How does a small helical protein hold on to a surface where greasy side chains lie among charged ones? It has to cover leucine, alanine and phenylalanine while accommodating nearby arginine, lysine and glutamate. That is the problem posed by this site on a Streptomyces restriction endonuclease. Every structure and outcome here is a computational prediction, and none comes from an assay.

The target sequence is: MSATGFEQACAELLARDGFRRPKRVGGAGDLGVDITVRDDEERLLIVQCKQYQSPVGSGHVQKFNGTARPHHGADLPIMIALNGFTQPAIDFAQHHQLILMGRPELKRWAHGEHLYDVLGIQSTTR

The starting binder, 66 residues long, is: MSDKELAEKAIRYFFKDDEKAAEKYIKKLAKRGLKSFKILAELFKGGYEPENIAKLMIFIALILNQ

Here is the predicted structure of the unmutated complex.
């Protein structure tokens, strides 16, 4: 499946969960952001999707950290990696409050759980 | 077995919660190339809610990117 197809599927699951104004922002010039949505509290979710065959390393997470909040104003920066993340990437994300989703989280999300339940995020609109 | 038949079996088994069988047919379809996945998309366009399409697409991504 192409990267565009995976991004579209994620956007559809966000719509299923009630997130509003989904916008696919891929392509050149968006600094690695793939999807933006807002929740009912007007929080901005910034989502980047990686279909790498190997775990995503800290370099990619560091780039995401430098763009999601400072450039796009994200309230909830989320990176999704089909084959997970290296331990240095996980450590960096924890230190910088970046949200990482691997295969187990994706399976739960696709199966029907709300994104915020999968990630343990507090919401008044669930 | 035709590409259409492989796609139909993949869809049928996935929604019957037989993920092993669905995976088998998805892998067979993947060996046939991108044209074959277009047939899968055409079958979905005709009869499934976007949520169910997304669920299957994530399943396919998880299988093909192991």

The binder meets the target mainly through its fourth helix. Each mutant is made from, and compared with, the best design so far.

What happens with aspartate in place of the binder's Glu19, a second-helix residue with no lasting target contact?

Prediction: The change is neutral and is not kept. Asp19 hydrogen-bonds to the target's His111, and the binder's Phe14 and Asp17 also reach that histidine. These added contacts bring no clear benefit.

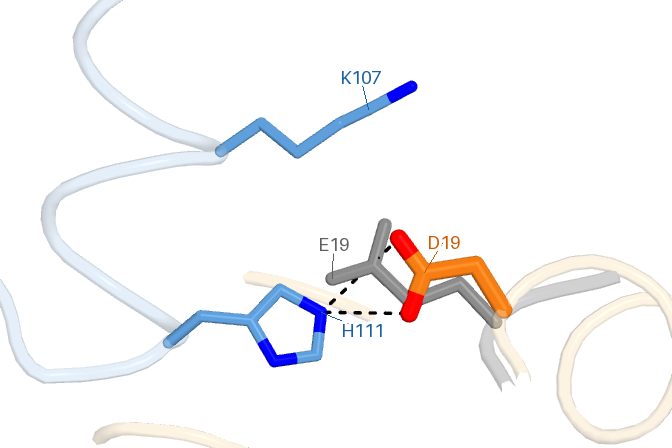
Aspartate in place of Glu19 near target Lys107 and His111, with the old side chain gray, the new one orange and target residues blue. Only one of the repeated predictions is pictured each time, with dashes for its possible hydrogen bonds; the discussion ignores those that don't recur across predictions.

In the fourth helix, Pro50 grazes the target's Glu12, and Ile58 rests on its Ala9 and Ala110. How does the binder fare with lysine in place of Pro50 and phenylalanine in place of Ile58?

Prediction: Computed binding goes down, and no reliable pose emerges. An aromatic ring may fit poorly between the target's helices, though the two mutations are not separated here.

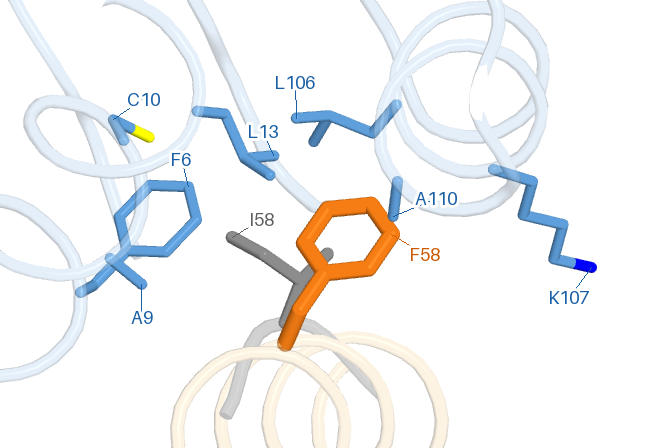
Phenylalanine in place of Ile58, overlaid on the earlier pose near target Ala9, Leu13 and Ala110.

What about isoleucine in place of Glu51, leucine in place of Ile58 and arginine in place of Leu62? Glu51 lies against the target's Arg16, Ile58 against the two alanines, and Leu62 against Leu82, Arg103 and Lys107.

Prediction: The mutant ranks lower, with its placement uncertain. It removes an acid beside one target arginine and adds a positive charge beside another. Either could hurt, as could the altered branching at 58.

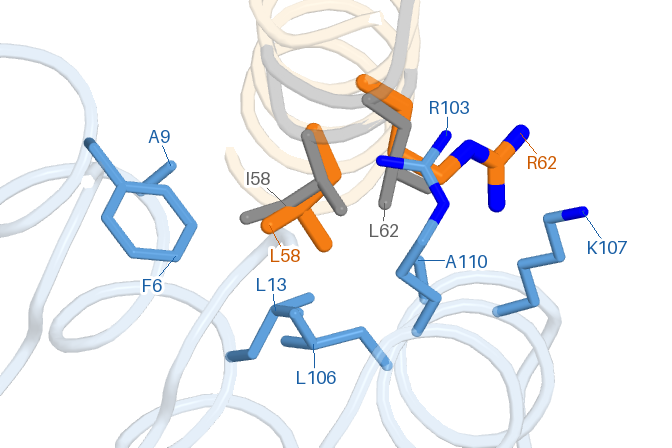
Leucine in place of Ile58 and arginine in place of Leu62, overlaid on the earlier pose near target Ala9, Arg103, Lys107 and Ala110.

Ser36, in the binder's third helix, has no steady partner on the target. What does isoleucine in its place do?

Prediction: The ranking holds about level. Isoleucine finds no partner either, so serine stays.

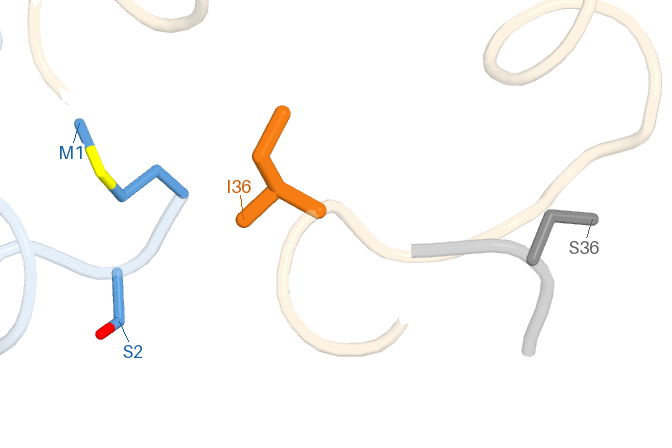
Isoleucine in place of Ser36, near target Met1 and Ser2.

What follows from asparagine in place of Pro50, valine in place of Met57 and tyrosine in place of Ile58? Pro50 skims the target's Glu12, Met57 covers Met1 and Gly5, and Ile58 meets Ala9 and Ala110.

Prediction: This mutant is predicted to bind worse and has no dependable pose. A ring at 58 is again a suspect, although shortening residue 57 may also cost contact.

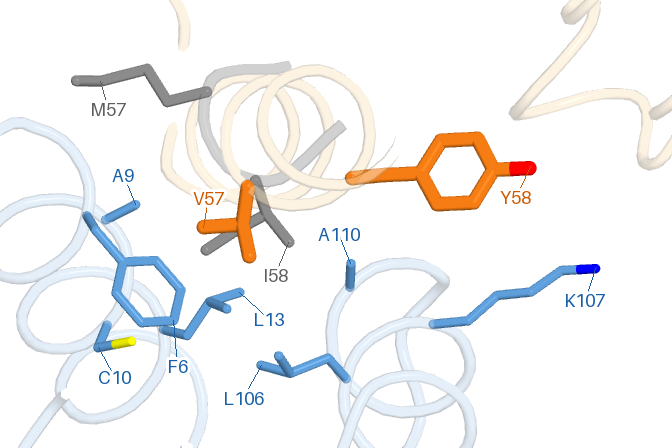
Tyrosine in place of Ile58 and valine in place of Met57, with target Phe6, Ala9, Leu13 and Ala110.

In the binder's tail, Asn65 touches the target's Leu82 and makes a backbone hydrogen bond with Asn83, while Gln66 brushes Asn83 and Arg103. What if serine and aspartate take their respective places, with asparagine in place of Pro50 near Glu12?

Prediction: Computed binding hardly moves, and the mutations are dropped. Asn50 settles against Glu12, Ser65 stays on Leu82 but now bonds to Arg103, and Asp66 only grazes Arg103. The tail seems to trade one polar contact for another.

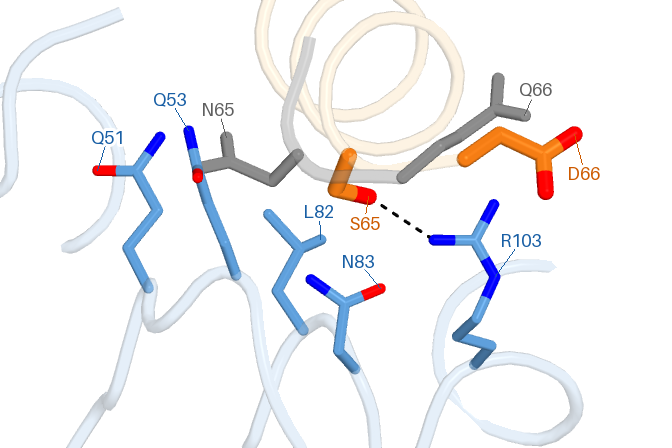
Serine in place of Asn65 and aspartate in place of Gln66, near target Leu82, Asn83 and Arg103.

What is the effect of methionine alone in place of Ile58, over the target's Ala9 and Ala110?

Prediction: It is deleterious, leaving no trustworthy pose. Methionine is nonpolar too, so shape probably matters: this spot may need a compact side chain that branches near the backbone.

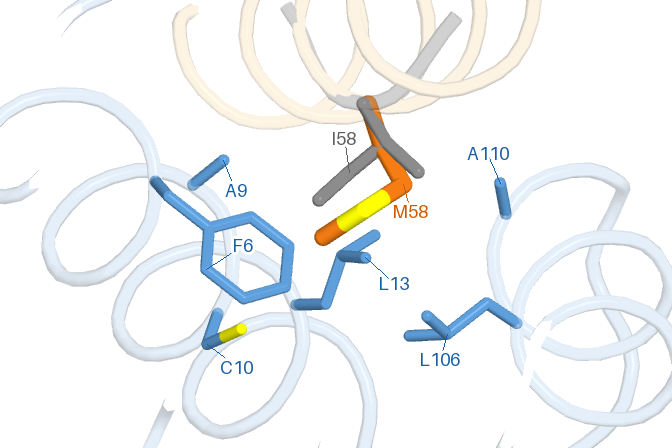
Methionine in place of Ile58, among target Phe6, Ala9, Leu13 and Ala110.

Also in the fourth helix, Lys55 just reaches the target's Ala110 and His111, and Ile63 has no regular contact. How do arginine in place of Lys55 and valine in place of Ile63 compare?

Prediction: Computed binding goes up, and this becomes the best design so far. Arg55 lies on Ala110 and hydrogen-bonds to the backbone of Ala110 and His111, despite the like charge of target Arg16 nearby. Val63 stays off the target, while the binder's Glu19 gains a salt bridge to Lys107. Arginine suits the exposed carbonyls at a helix end and is the likelier contributor, though it is not tested alone.

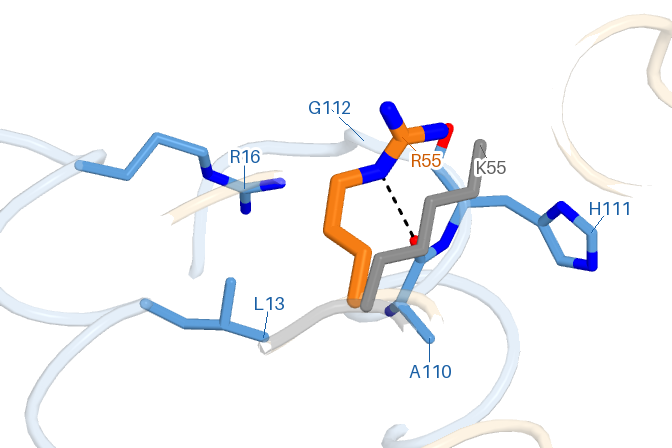
Arginine in place of Lys55, beside target Arg16, Ala110 and His111.

Leu62 now nestles among the target's Leu82, Arg103, Leu106 and Lys107, with a backbone hydrogen bond to Arg103. What does tyrosine in its place do?

Prediction: The mutant ranks far lower and cannot be placed with confidence. Leucine probably fits the leucines and the carbon stems of the basic residues in a way that a large polar ring cannot.

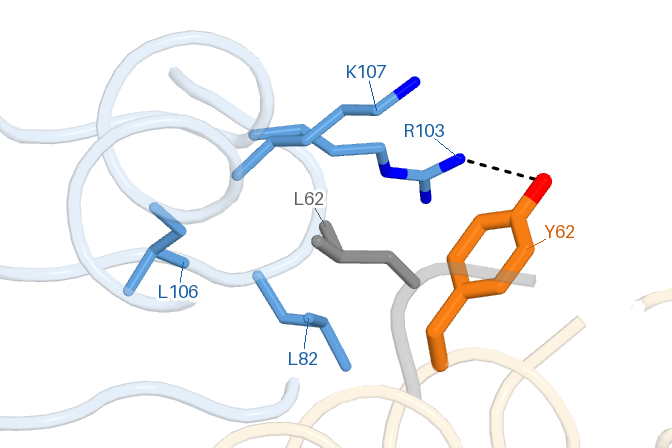
Tyrosine in place of Leu62, among target Leu82, Arg103, Leu106 and Lys107.

What about serine in place of Glu19, which at this stage forms a salt bridge with the target's Lys107?

Prediction: The mutation is beneficial and is carried forward. Ser19 loses the bridge and makes only glancing contact with His111, so the contacts do not explain the gain.

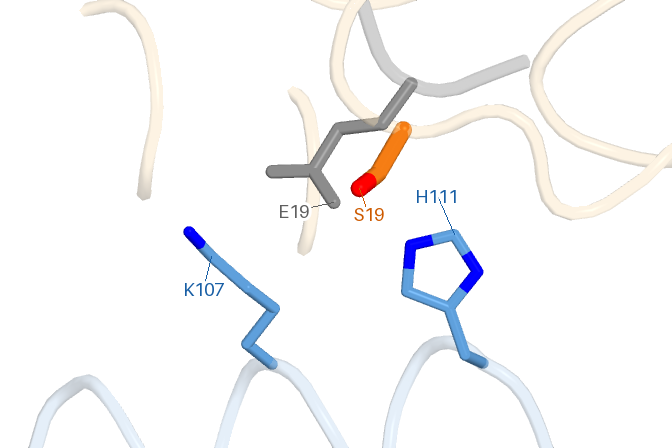
Serine in place of Glu19, near target Lys107 and His111.

The binder's Phe15, in the first helix, is off the interface, Ser19 grazes the target's His111, and Ile58 now touches Ala9, Leu13, Leu106 and Ala110. What comes of leucine in place of Phe15, aspartate in place of Ser19 and valine in place of Ile58?

Prediction: This mutant scores above the best design so far and replaces it. Leu15 remains off the interface. Asp19 forms a salt bridge with Lys107 and a hydrogen bond with His111, while Val58 exchanges Ala9 for Phe6 and keeps its other neighbours. The binder's Phe14, Arg55 and Ile60 gain contact with Ala110, Leu13 and Met1 respectively, and Pro50 loosens from Glu12. A smaller branched residue may let the helix seat more closely, but the credit cannot be divided.

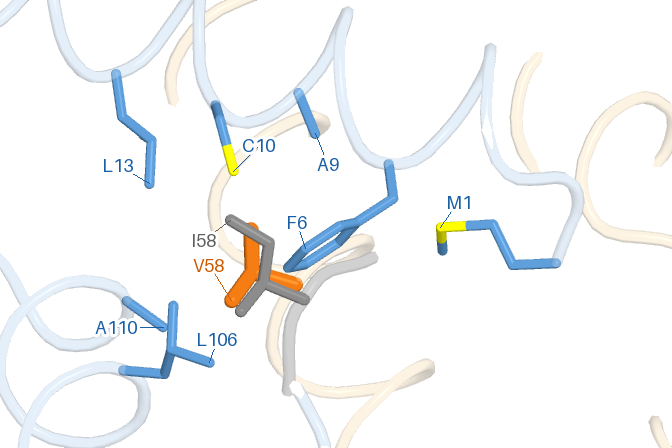
Valine in place of Ile58, among target Phe6, Leu13, Leu106 and Ala110.

With Ser36 now touching the target's Met1, what does isoleucine in its place do?

Prediction: The effect is neutral, and serine is retained. Isoleucine touches the same methionine, a chain-end residue that may offer little to grip.

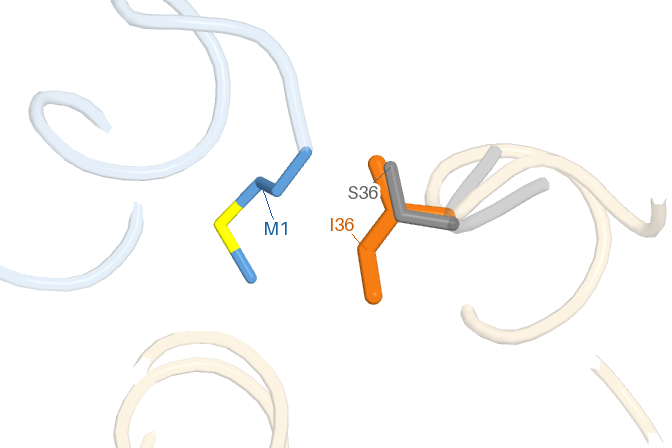
Isoleucine in place of Ser36, beside target Met1.

What happens with serine in place of Phe14, leucine in place of Ala54 and phenylalanine in place of Met57? Phe14 covers the target's Ala110 and His111, Ala54 sits against Ala9, Glu12 and Leu13, and Met57 touches Met1.

Prediction: Computed binding falls steeply, and no convincing pose remains. Losing the ring at 14 and crowding the close approach at 54 are both plausible causes, and the change at 57 may add to them.

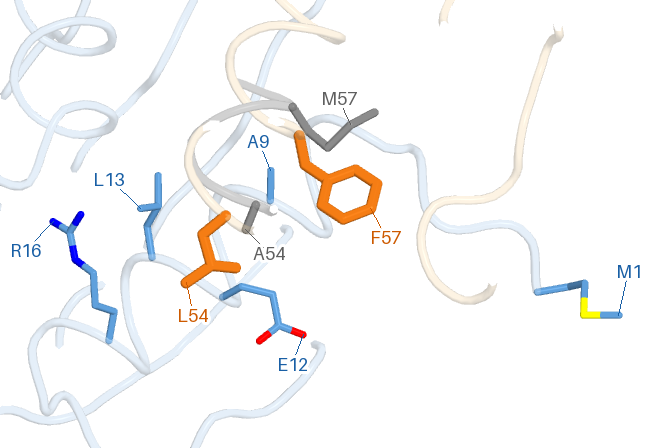
Leucine in place of Ala54 and phenylalanine in place of Met57, near target Met1, Ala9, Glu12 and Leu13.

Arg55 lies along the target's Leu13, Ala110 and His111, bonding to the backbone of the latter two, close to Arg16. How does isoleucine in its place fare?

Prediction: The mutant is predicted to bind far worse, with no settled pose. Isoleucine has neither the reach nor the hydrogen-bond donors, which apparently matter more than relief from charge repulsion.

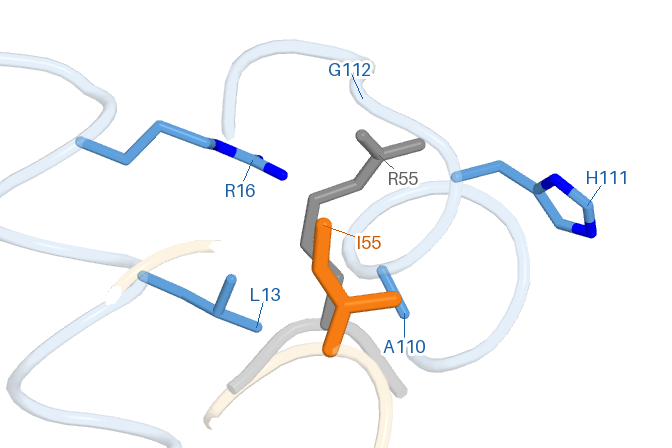
Isoleucine in place of Arg55, near target Leu13, Arg16, Ala110 and His111.

What about isoleucine in place of Leu6, a first-helix residue that makes no consistent target contact?

Prediction: The two designs rank about equally, so leucine stays. The similar side chain also remains clear of the target.

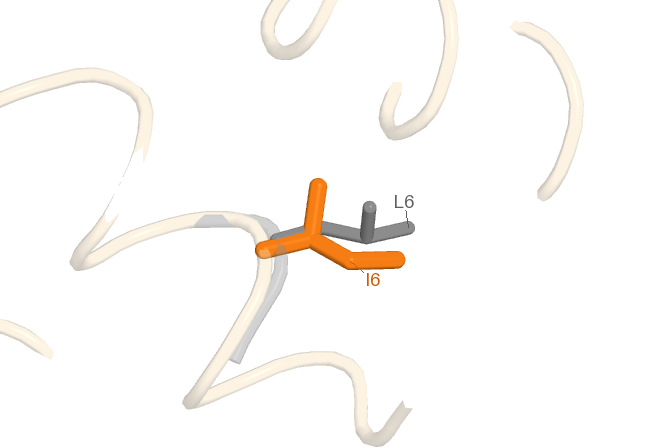
Isoleucine in place of Leu6, with no target residue close enough to show.

Phe14 rests on the target's Ala110 and His111, Leu62 fills the patch around Leu82 and Leu106, and Gln66 skims Asn83 and Arg103. What results from tyrosine in place of Phe14, glutamate in place of Leu62 and arginine in place of Gln66?

Prediction: The mutant scores far below the best design so far, and the binder shifts. Glu62 forms a salt bridge with Lys107 but leaves both leucines, Tyr14 only brushes His111, and Arg66 finds no partner. The binder's Asp19 loses its bonds, while Phe44 moves onto the target's Gly5 and Gln8. The new charge pair probably cannot repay the lost nonpolar contact, although no mutation is isolated.

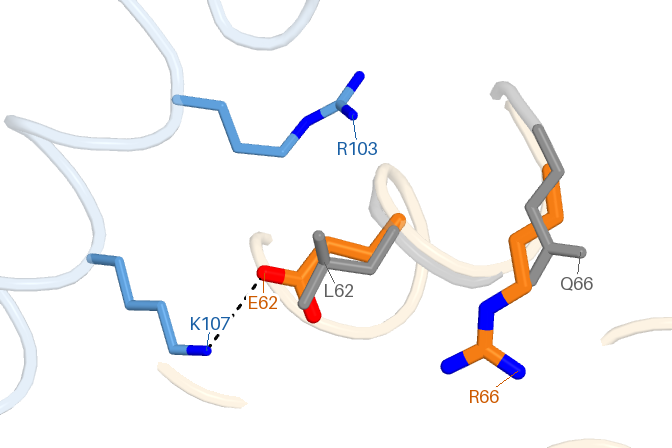
Glutamate in place of Leu62 and arginine in place of Gln66, near target Arg103 and Lys107.

Pro50 has only slight contact with the target's Glu12. What does lysine alone in its place do?

Prediction: Computed binding goes up, and the mutation is kept. Lys50 lies against Glu12 and forms a salt bridge, a plausible source of the gain. This suggests that phenylalanine at 58 was the trouble when the two came together, though that was in an earlier design.

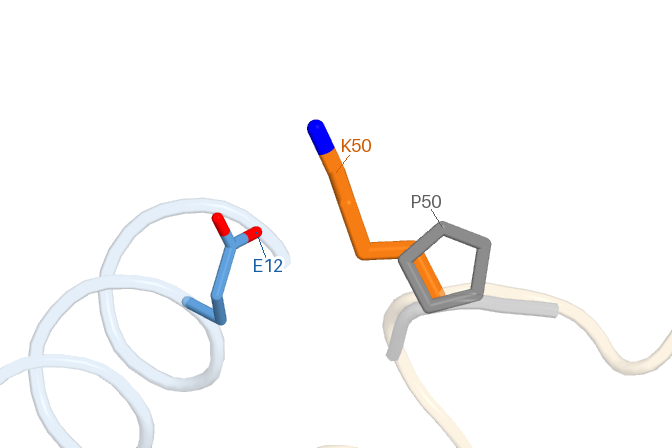
Lysine in place of Pro50, beside target Glu12.

What is the effect of glycine in place of Ala41, a third-helix residue with no lasting target contact?

Prediction: There is little difference, and alanine stays. Glycine makes no contact either, and its tendency to loosen helices has no evident cost here.

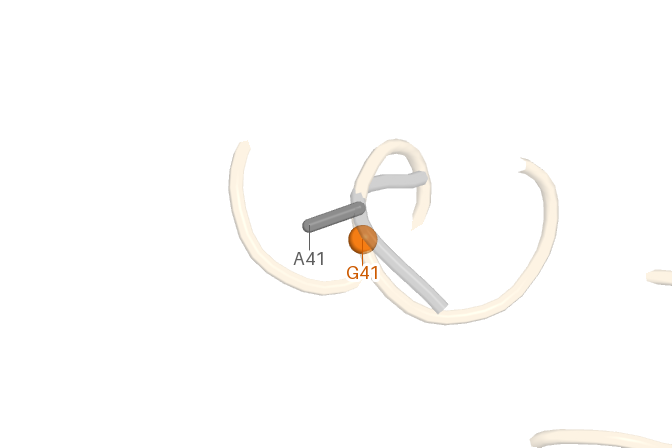
Glycine in place of Ala41, with no target residue near enough to draw.

Asn52 lies in the fourth helix but has no steady hold on the target. What happens with glutamate in its place?

Prediction: The ranking is essentially unchanged, and asparagine stays. Glu52 does not engage the target, yet the bridge from the binder's Lys50 to Glu12 disappears. That bridge may therefore be only part of what lysine contributes.

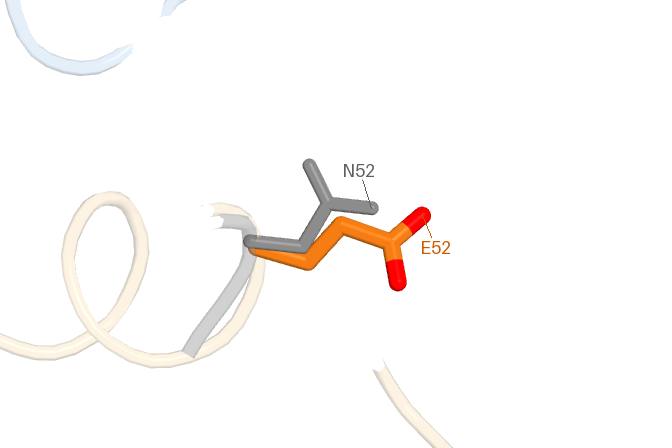
Glutamate in place of Asn52, with no target residue in range.

The overall best design carries Leu15, Asp19, Lys50, Arg55, Val58 and Val63. It is predicted to bind far better than the start, through a confidently modelled interface.

Its sequence is: MSDKELAEKAIRYFLKDDDKAAEKYIKKLAKRGLKSFKILAELFKGGYEKENIARLMVFIALVLNQ

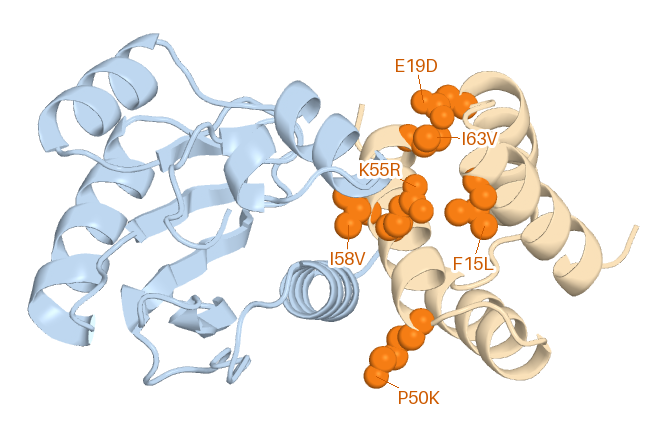
The final complex, with the target pale blue, the binder pale orange and side chains that differ from the start as orange spheres.

For this target, the predictions favor a helix with compact nonpolar side chains at its centre. Binder position 58 suits valine or isoleucine, facing the target's Leu13, Leu106 and Ala110, and position 62 suits leucine, between Leu82 and Lys107. Small alanines at 54 and 61 and methionine at 57 complete this face, though none is varied alone.

Around that centre, the predictions favor arginine at 55 to bond with the target backbone at Ala110 and His111, and lysine at 50 beside Glu12. Phenylalanine at 14 covers Ala110 and His111, with weaker evidence. Aspartate at 19 pairs with Lys107 and His111, but serine also does well, so a charge there appears optional. They argue against long or aromatic residues at 58, a ring or a charge at 62, and a short nonpolar residue at 55. Single mutations away from the interface make little computed difference.